The target was an alkyl hydroperoxide reductase subunit C/thiol-specific antioxidant domain-containing protein.

Target sequence: MQGQIVERNLMVVDETDHPVDLLQRYQQRSLLLMLMRHVGCGLCRQQLYRLREYQQRFHHAHCEIAVIIMGDAKMAHGFRQLNRLPFPVYSDPKQHVYEAFEIGQGSLWTVAGPHVLARQMLLAFKGIPSSVNLTAESIRRLGGIVLLNPQAEISFHHVANPIYRYPTWDEVLTYVEPPLQRAA

Starting minibinder sequence: MSPELRYLVRMSRFILRLAERTGVGDERLRRQLIEARRIAVRNQTEDDMYVLAGALINFAENVMYQLGRQ

Predicted starting complex, target first:
């Protein structure tokens, strides 16, 4: 998907239950999208907490940050407050943005295999528990990272498979393009 | 029974026994896990196995969270 220009509306719902087109809202801006697995994914939240620490680095690189979750607007608001996120959380309950960016689905081993379960249990023991809605679709959906440049071109695309595999935020930052001077 | 379902059933048993031995675990999540296991074993569908996996994760994390608070 890297190098593709997004030409379709990316409709999500904000924390106050109002529809937002992400391409219009972030027009002419670099945008980092962090697409969460279900809101109860402790491994995904650990990566999210690292992103929170990088907020100023992305700000100085002229890149906005937005988080996408599968829950409704009330869950998005609660998620932002609970995790003390300094950037917006949007709701995509039908997973249209996930599908648009080919953030695929995981096997039972990918989402609940012994390595995954052990890591999630360890995080919960350390005080980072989770909770998942009991639908096959929400449990199956992987998370990912998408970076859009100001022309809505996908400059970085990552699907978390296995679900604990994420790049460092230093690596992601290298893909953020300044206007007109950075190579694609 | 598929290897995936056998794994989920075995891990469900392990977590339920751990919760009993240590006296922890949210009752709603325990019931959800037991019910999801019953359905998955009965139907053996892929969707029911994913629901069982989710119920297992929820309860296992709840048990571990409570143990970490002691």
């Amino acid at each position: 998907m890297q190098g593709q220009i997004v030409e379709r509306n990316l409709m999500v719902v904000d924390e106050t239950d109002h529809p937002v087109d992400l391409l219009q809202r972030y027009q002419q801006r670099s945008l980092l999208l962090m697409l969460m697995r279900h809101v109860g994914c402790g491994l995904c939240r650990q990566q999210l907490y690292r992103l929170r620490e990088y907020q100023q680095r992305f700000h100085h690189a002229h890149c906005e940050i937005a988080v996408i979750i599968m829950g409704d607007a009330k869950m998005a608001h609660g998620f932002r407050q609970l995790n003390r996120l300094p950037f917006p959380v949007y709701s995509d309950p039908k997973q249209h943005v996930y599908e648009a960016f080919e953030i695929g689905q995981g096997s039972l081993w990918t989402v609940a295999g012994p390595h995954v379960l052990a890591r999630q249990m360890l995080l919960a023991f350390k005080g980072i528990p989770s909770s998942v809605n009991l639908t096959a679709e929400s449990i199956r959906r992987l998370g990912g990272i998408v970076l859009l440049n100001p022309q809505a071109e996908i400059s970085f695309h990552h699907v978390a498979n296995p679900i604990y595999r994420y790049p460092t935020w230093d690596e992601v930052l290298t893909y953020v393009e300044p206007p007109l001077q950075r190579a694609a | 029974m598929s290897p995936e379902l056998r794994y989920l059933v075995r891990m469900s048993r392990f977590i339920l026994r751990l919760a009993e031995r240590t006296g922890v675990g949210d009752e709603r999540l325990r019931r959800q896990l037991i019910e999801a296991r019953r359905i998955a074993v009965r139907n053996q569908t892929e969707d029911d196995m994913y629901v069982l996996a989710g119920a297992l994760i929820n309860f296992a994390e709840n048990v571990m969270y409570q143990l970490g608070r002691q």

All structures and binding effects here were computed rather than measured, and may not hold in an experiment.

## Variant 1

Leu8→Phe enlarged a side chain in binder helix 1 that had only grazed target Leu108. Predicted binding was essentially unchanged, so the starting sequence remained the working design. The ring rested against target Leu108 and Ala112, and binder Ile57 also met Ala112, but the added contact brought no evident benefit.

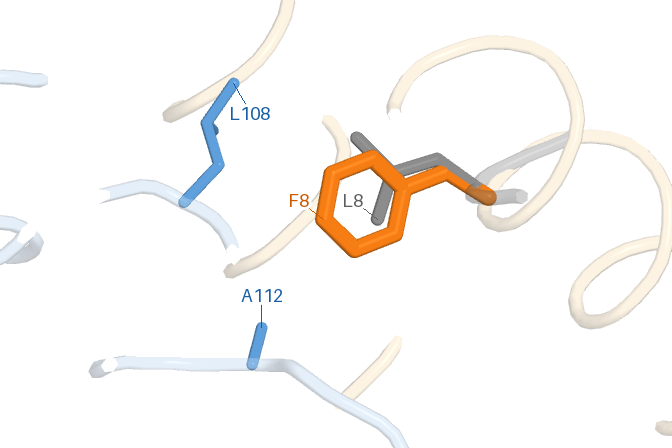
Leu8→Phe beside target Leu108 and Ala112, with the old side chain in gray, the new one in orange and target residues in blue. Throughout, dashed lines are the polar contacts of just the one model drawn; only those that persist from model to model count as bonds in the text.

## Variant 2

Tyr7→Trp in helix 1 was combined with Tyr50→Phe and Ile57→Gln in helix 3. Tyr7 had touched target Trp109, Gly113 and Pro114 and hydrogen-bonded to the Ala112 backbone. Tyr50 had sat among target Ser107, Leu108, Val111, Ala136, Ile139 and Arg140, bonding to the Gly106 and Leu108 backbones. Ile57 had lain loosely near target Val111 and Gln120.

The set was predicted to strengthen binding and became the working design. Trp7 reached target Leu117, and Phe50 kept the same pocket, although both gave up their backbone hydrogen bonds. Gln57 bonded to target Gln120 and the Val111 backbone. A broader ring and a well-placed amide may have outweighed the losses, but no substitution was isolated.

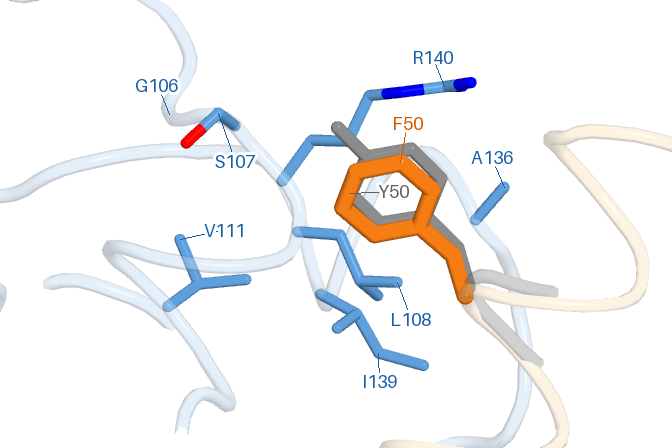
Tyr50→Phe among target Gly106, Leu108, Val111, Ile139 and Arg140.

## Variant 3

Trp7→Phe shrank the ring lying against target Trp109 and Leu117, while Val51→Tyr enlarged a helix 3 residue touching target Leu134 and Thr135. The pair was predicted to weaken binding and was dropped. Phe7 fell short of Leu117, Tyr51 lost Thr135, and binder Gln32 and Ala55 parted from Leu134. Reduced reach, crowding or both could have been responsible.

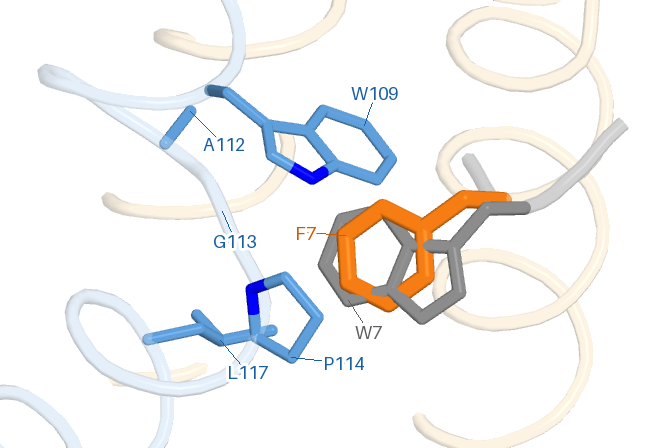
Trp7→Phe near target Trp109, Gly113, Pro114 and Leu117.

## Variant 4

Val51→Phe, beside target Leu134 and Thr135, came with Arg69→Asn at the end of helix 3, where arginine had hydrogen-bonded to the target Phe125 backbone. Predicted binding weakened, and neither was kept. Asn69 preserved that bond, but Phe51 lost Thr135, and binder Gln32 and Ala55 again left Leu134. The resemblance to Tyr51 suggested that an aromatic ring was too bulky beside this target loop.

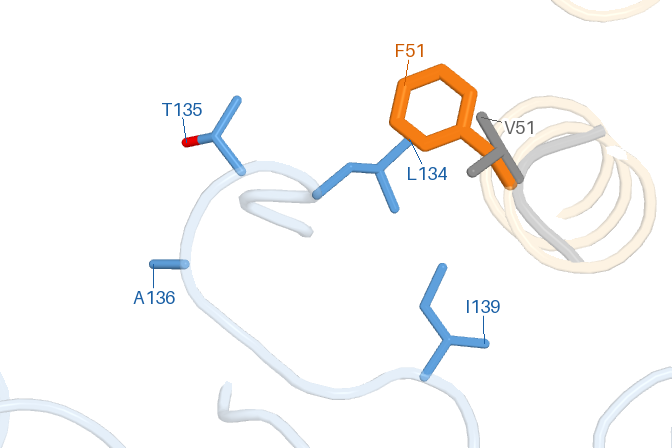
Val51→Phe next to target Leu134 and Thr135.

## Variant 5

Helix 3 received Ala53→Tyr, Gly68→Ile and Arg69→Lys. Ala53 had brushed target Leu108 and Ala112, Gly68 had skimmed target Phe125, and Arg69 had bonded to its backbone. This combination was predicted to weaken binding greatly and was discarded. The binder could not be placed reliably, leaving no new contacts to interpret. A lack of room for tyrosine at position 53 was one possible cause.

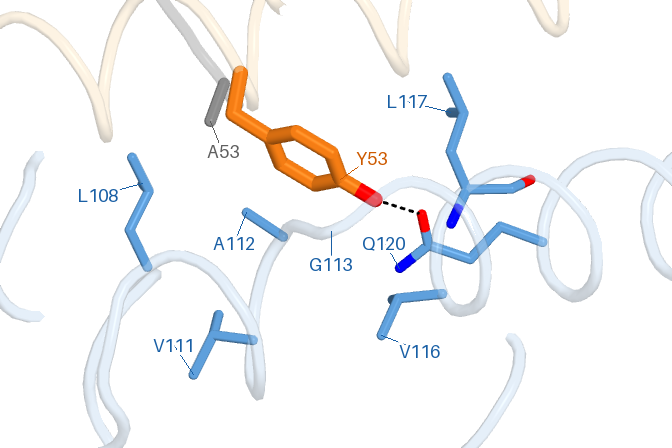
Ala53→Tyr with target Leu108, Val111, Ala112 and Leu117.

## Variant 6

Glu4→Pro and Leu8→Phe were paired in helix 1, where Glu4 had touched target Leu108 and Trp109, and Leu8 had touched Leu108. Together they were predicted to strengthen binding, and both entered the working design. Pro4 retained Trp109, while Phe8 spanned Leu108, Trp109 and Ala112. Proline often suits a helix's first turn and may have steadied this one. Since Phe8 alone had been neutral earlier, the gain could have come from proline, the pairing or the changed background.

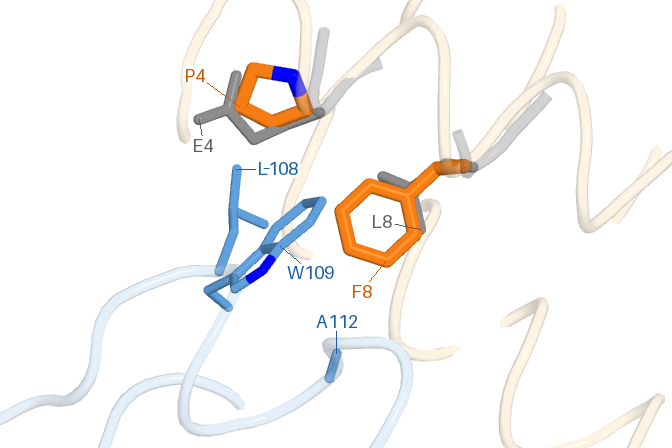
Glu4→Pro and Leu8→Phe facing target Leu108, Trp109 and Ala112.

## Variant 7

Phe50→Leu, Gln57→Phe and Ala60→Lys all fell in helix 3. Phe50 had occupied the pocket around target Leu108 and Ile139, Gln57 had bonded to target Val111 and Gln120, and Ala60 had touched target Met121. Predicted binding weakened sharply, so the working design stood. No trustworthy bound arrangement emerged. An underfilled pocket, lost hydrogen bonds and a charge against methionine were all plausible but inseparable causes.

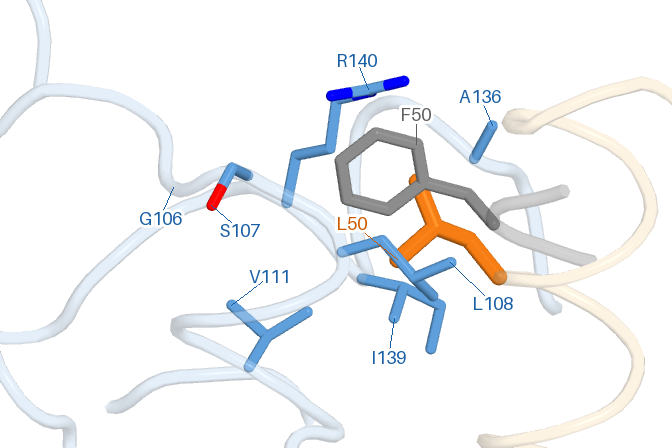
Phe50→Leu amid target Leu108, Val111, Ala136, Ile139 and Arg140.

## Variant 8

Glu61→Ser shortened a helix 3 residue that had lain against target Gln120, Ala124 and Ser130, bonding to both the side chain and backbone of Ser130. The substitution was predicted to strengthen binding and was carried forward. Ser61 kept the backbone bond, binder Met64 and Tyr65 closed onto target Ala124, and binder Trp7 regained target Leu117. Removing the long, charged side chain may have let its neighbours settle closer.

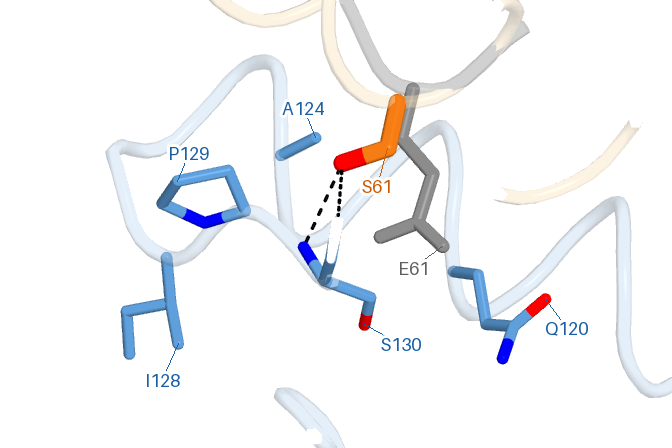
Glu61→Ser alongside target Gln120, Ala124 and Ser130.

## Variant 9

Pro4→Glu, Phe8→Leu and Phe50→Tyr restored starting residues. Pro4 had touched target Trp109, Phe8 had met target Leu108 and Ala112, and Phe50 had filled its pocket. Predicted binding stayed about level, and the reversions were not adopted. Glu4 regained Leu108, Leu8 lost Ala112, and Tyr50 recovered its bonds to the target Gly106 and Leu108 backbones. Those bonds may have offset a loss in helix 1.

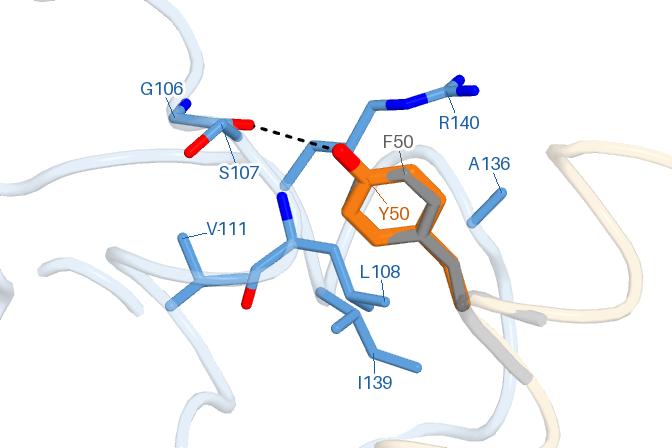
Phe50→Tyr near target Gly106, Ser107, Leu108 and Arg140.

## Variant 10

Ala55→Asn and Gln57→Glu altered the middle of helix 3. Ala55 had touched target Leu134, and Gln57 had bonded to target Gln120 and the Val111 backbone. The variant was predicted to weaken binding and was set aside. Glu57 bonded to target Gln120 and Ser130 but lost Val111, probably because a carboxylate cannot donate a hydrogen bond. Asn55 kept Leu134 while binder Gln32 and Val51 lost it, so crowding may also have contributed.

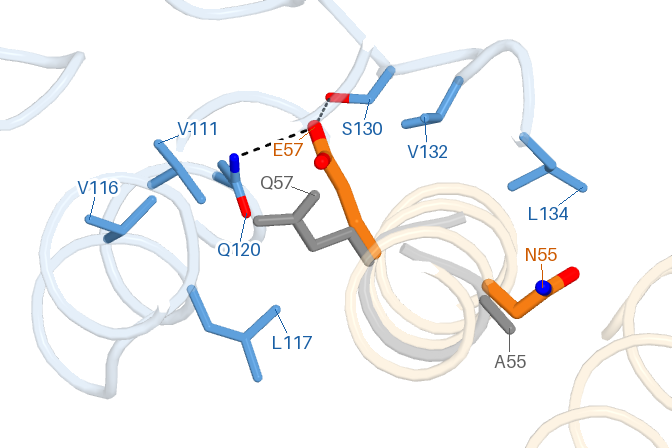
Ala55→Asn and Gln57→Glu with target Val111, Gln120, Ser130 and Leu134.

## Variant 11

Ala53→Pro replaced a helix 3 residue in faint contact with target Leu108 and Ala112. Weaker binding was predicted, and alanine stayed. Proline made the same faint contacts, but binder Glu46 lost its salt bridge to target Arg140, and binder Asp47 and Gln32 left target Ala136 and Leu134, respectively. Lacking a backbone NH, proline probably distorted the middle of the helix.

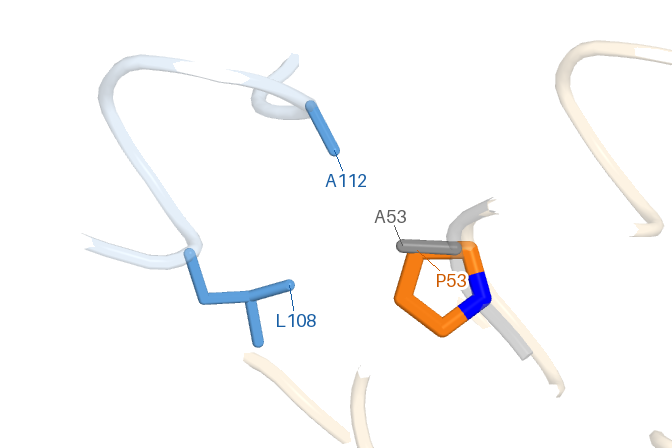
Ala53→Pro opposite target Leu108 and Ala112.

## Variant 12

Ala53→Ser added a hydroxyl at the same site near target Leu108 and Ala112. It made little difference to predicted binding and was not retained. Ser53 only brushed those residues and target Ile139, while binder Phe8 picked up target Trp109. The position appeared to tolerate a small residue that left the helix intact.

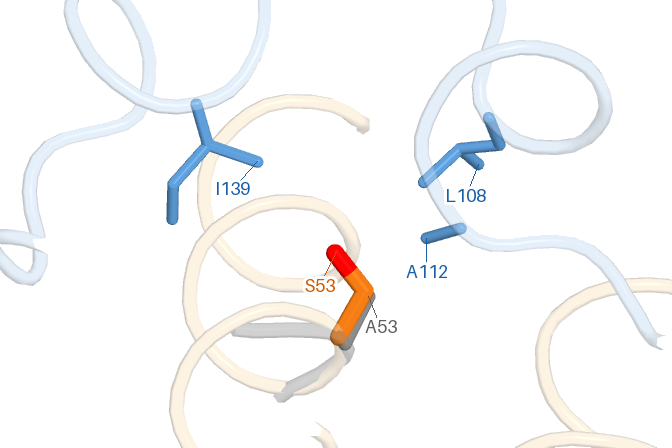
Ala53→Ser near target Leu108, Ala112 and Ile139.

## Variant 13

Gln57→Tyr, Ala60→Tyr and Met64→Asn ran along one face of helix 3. Gln57 had bonded to target Val111 and Gln120, Ala60 had touched target Met121, and Met64 had covered target Met121, Ala124 and Phe125.

A large weakening of binding was predicted, and the variant was rejected. Tyr57 bonded to the target backbone at Ala112, Gly113 and Leu117, Tyr60 met Leu117 and Met121, and Asn64 bonded to the Met121 backbone. However, binder Ile15, Leu56 and Tyr65 lost target Met121, Leu117 and Ala124, respectively. The new contacts may have displaced more valuable hydrophobic packing.

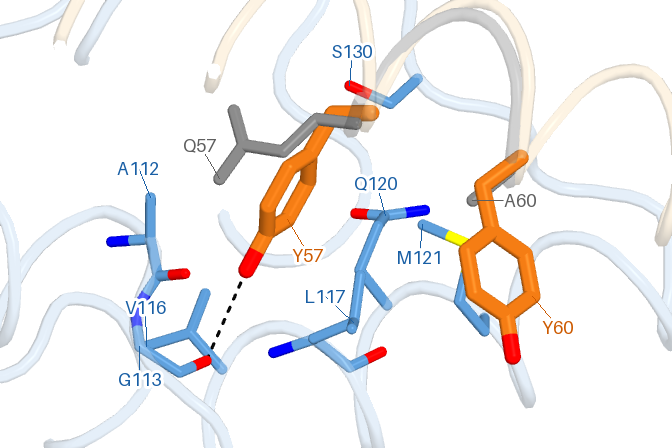
Gln57→Tyr and Ala60→Tyr against target Ala112, Leu117, Gln120 and Met121.

## Variant 14

Ser61→Asn lengthened the residue bonded to the target Ser130 backbone. With predicted binding much the same, serine remained. Asn61 kept that bond, added one to target Gln120 and touched target Ala124, which binder Tyr65 lost. The gains and the loss may have cancelled.

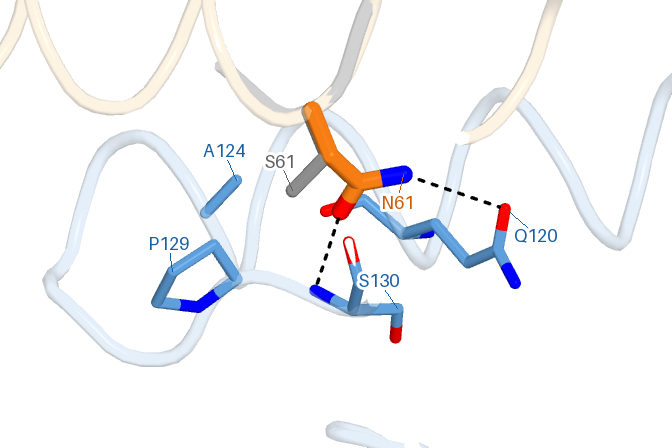
Ser61→Asn beside target Gln120, Ala124 and Ser130.

## Variant 15

Val51→Thr was paired with Gly68→Arg. Valine had rested on target Leu134 and Thr135, and glycine had scarcely reached target Phe125. The predicted effect on binding was negligible, leaving the working design unchanged. Thr51 only grazed target Leu134 and Ile139, whereas Arg68 lay along target Phe125, Lys126 and Gly127. Contact at the helix end possibly compensated for looser packing at position 51.

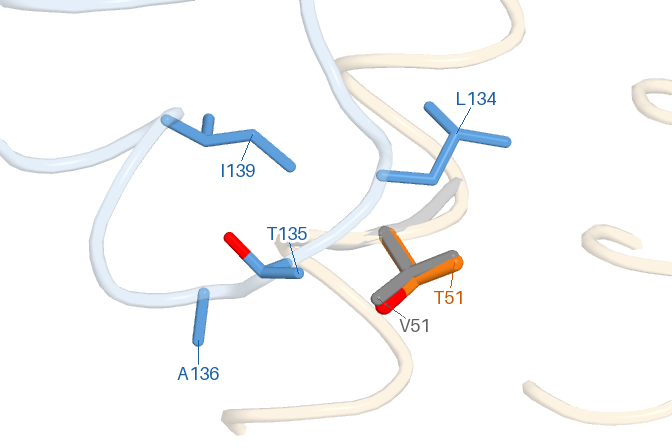
Val51→Thr by target Leu134, Thr135 and Ile139.

## Variant 16

Phe8→Ile, Asp47→Glu and Gly68→Val were made together. Phe8 had touched target Leu108 and Ala112, and Gly68 had skimmed target Phe125. Asp47, early in helix 3, had met target Ala136 and formed a salt bridge with Arg140.

The trio was predicted to weaken binding and was not kept. Ile8 lost Ala112 and Glu47 lost the salt bridge, although Val68 settled against Phe125. The longer acid may have misplaced its charge, but its share of the effect was unknown.

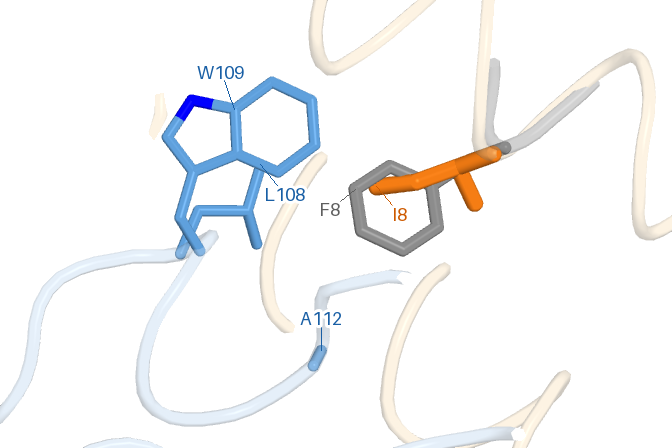
Phe8→Ile facing target Leu108, Trp109 and Ala112.

## Final design

Variant 8 was the best overall, carrying Glu4→Pro, Tyr7→Trp, Leu8→Phe, Tyr50→Phe, Ile57→Gln and Glu61→Ser. Together these were predicted to strengthen binding greatly over the start, with a confidently modelled interface.

Final sequence: MSPPLRWFVRMSRFILRLAERTGVGDERLRRQLIEARRIAVRNQTEDDMFVLAGALQNFASNVMYQLGRQ

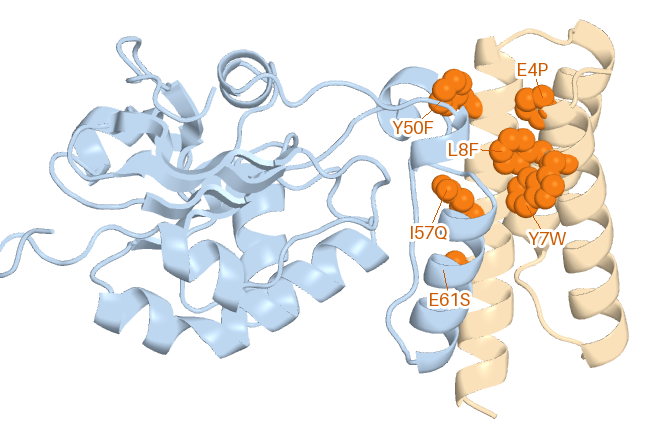
The whole final complex, with the target in pale blue, the binder in pale orange and side chains that differ from the start as orange spheres.

## What the predictions favored

The predictions favored a largely hydrophobic face on binder helices 1 and 3. In helix 1, Pro4, Trp7 and Phe8 covered the target around Leu108 and Trp109, while binder Met11 and Ile15 met target Leu117 and Met121. In helix 3, either Phe or Tyr at position 50 fitted between target Leu108 and Ile139, and binder Met64, Tyr65 and Leu67 covered the region around target Ala124 and Phe125.

The favored polar residues on the binder were Glu46 and Asp47 beside target Arg140, Gln57 bonding to target Val111 and Gln120, and a short, neutral Ser or Asn at position 61 facing target Ser130. Compact residues suited the remaining sites: Val51, Ala or Ser at 53, Ala55 and Ala60.

Proline at binder position 53 was disfavored on its own. Aromatics at 51, 53, 57 or 60, and changes that lost the Val111 hydrogen bond or an Arg140 salt bridge to the target, also accompanied weaker predicted binding, though mostly in combinations that left the individual cause uncertain.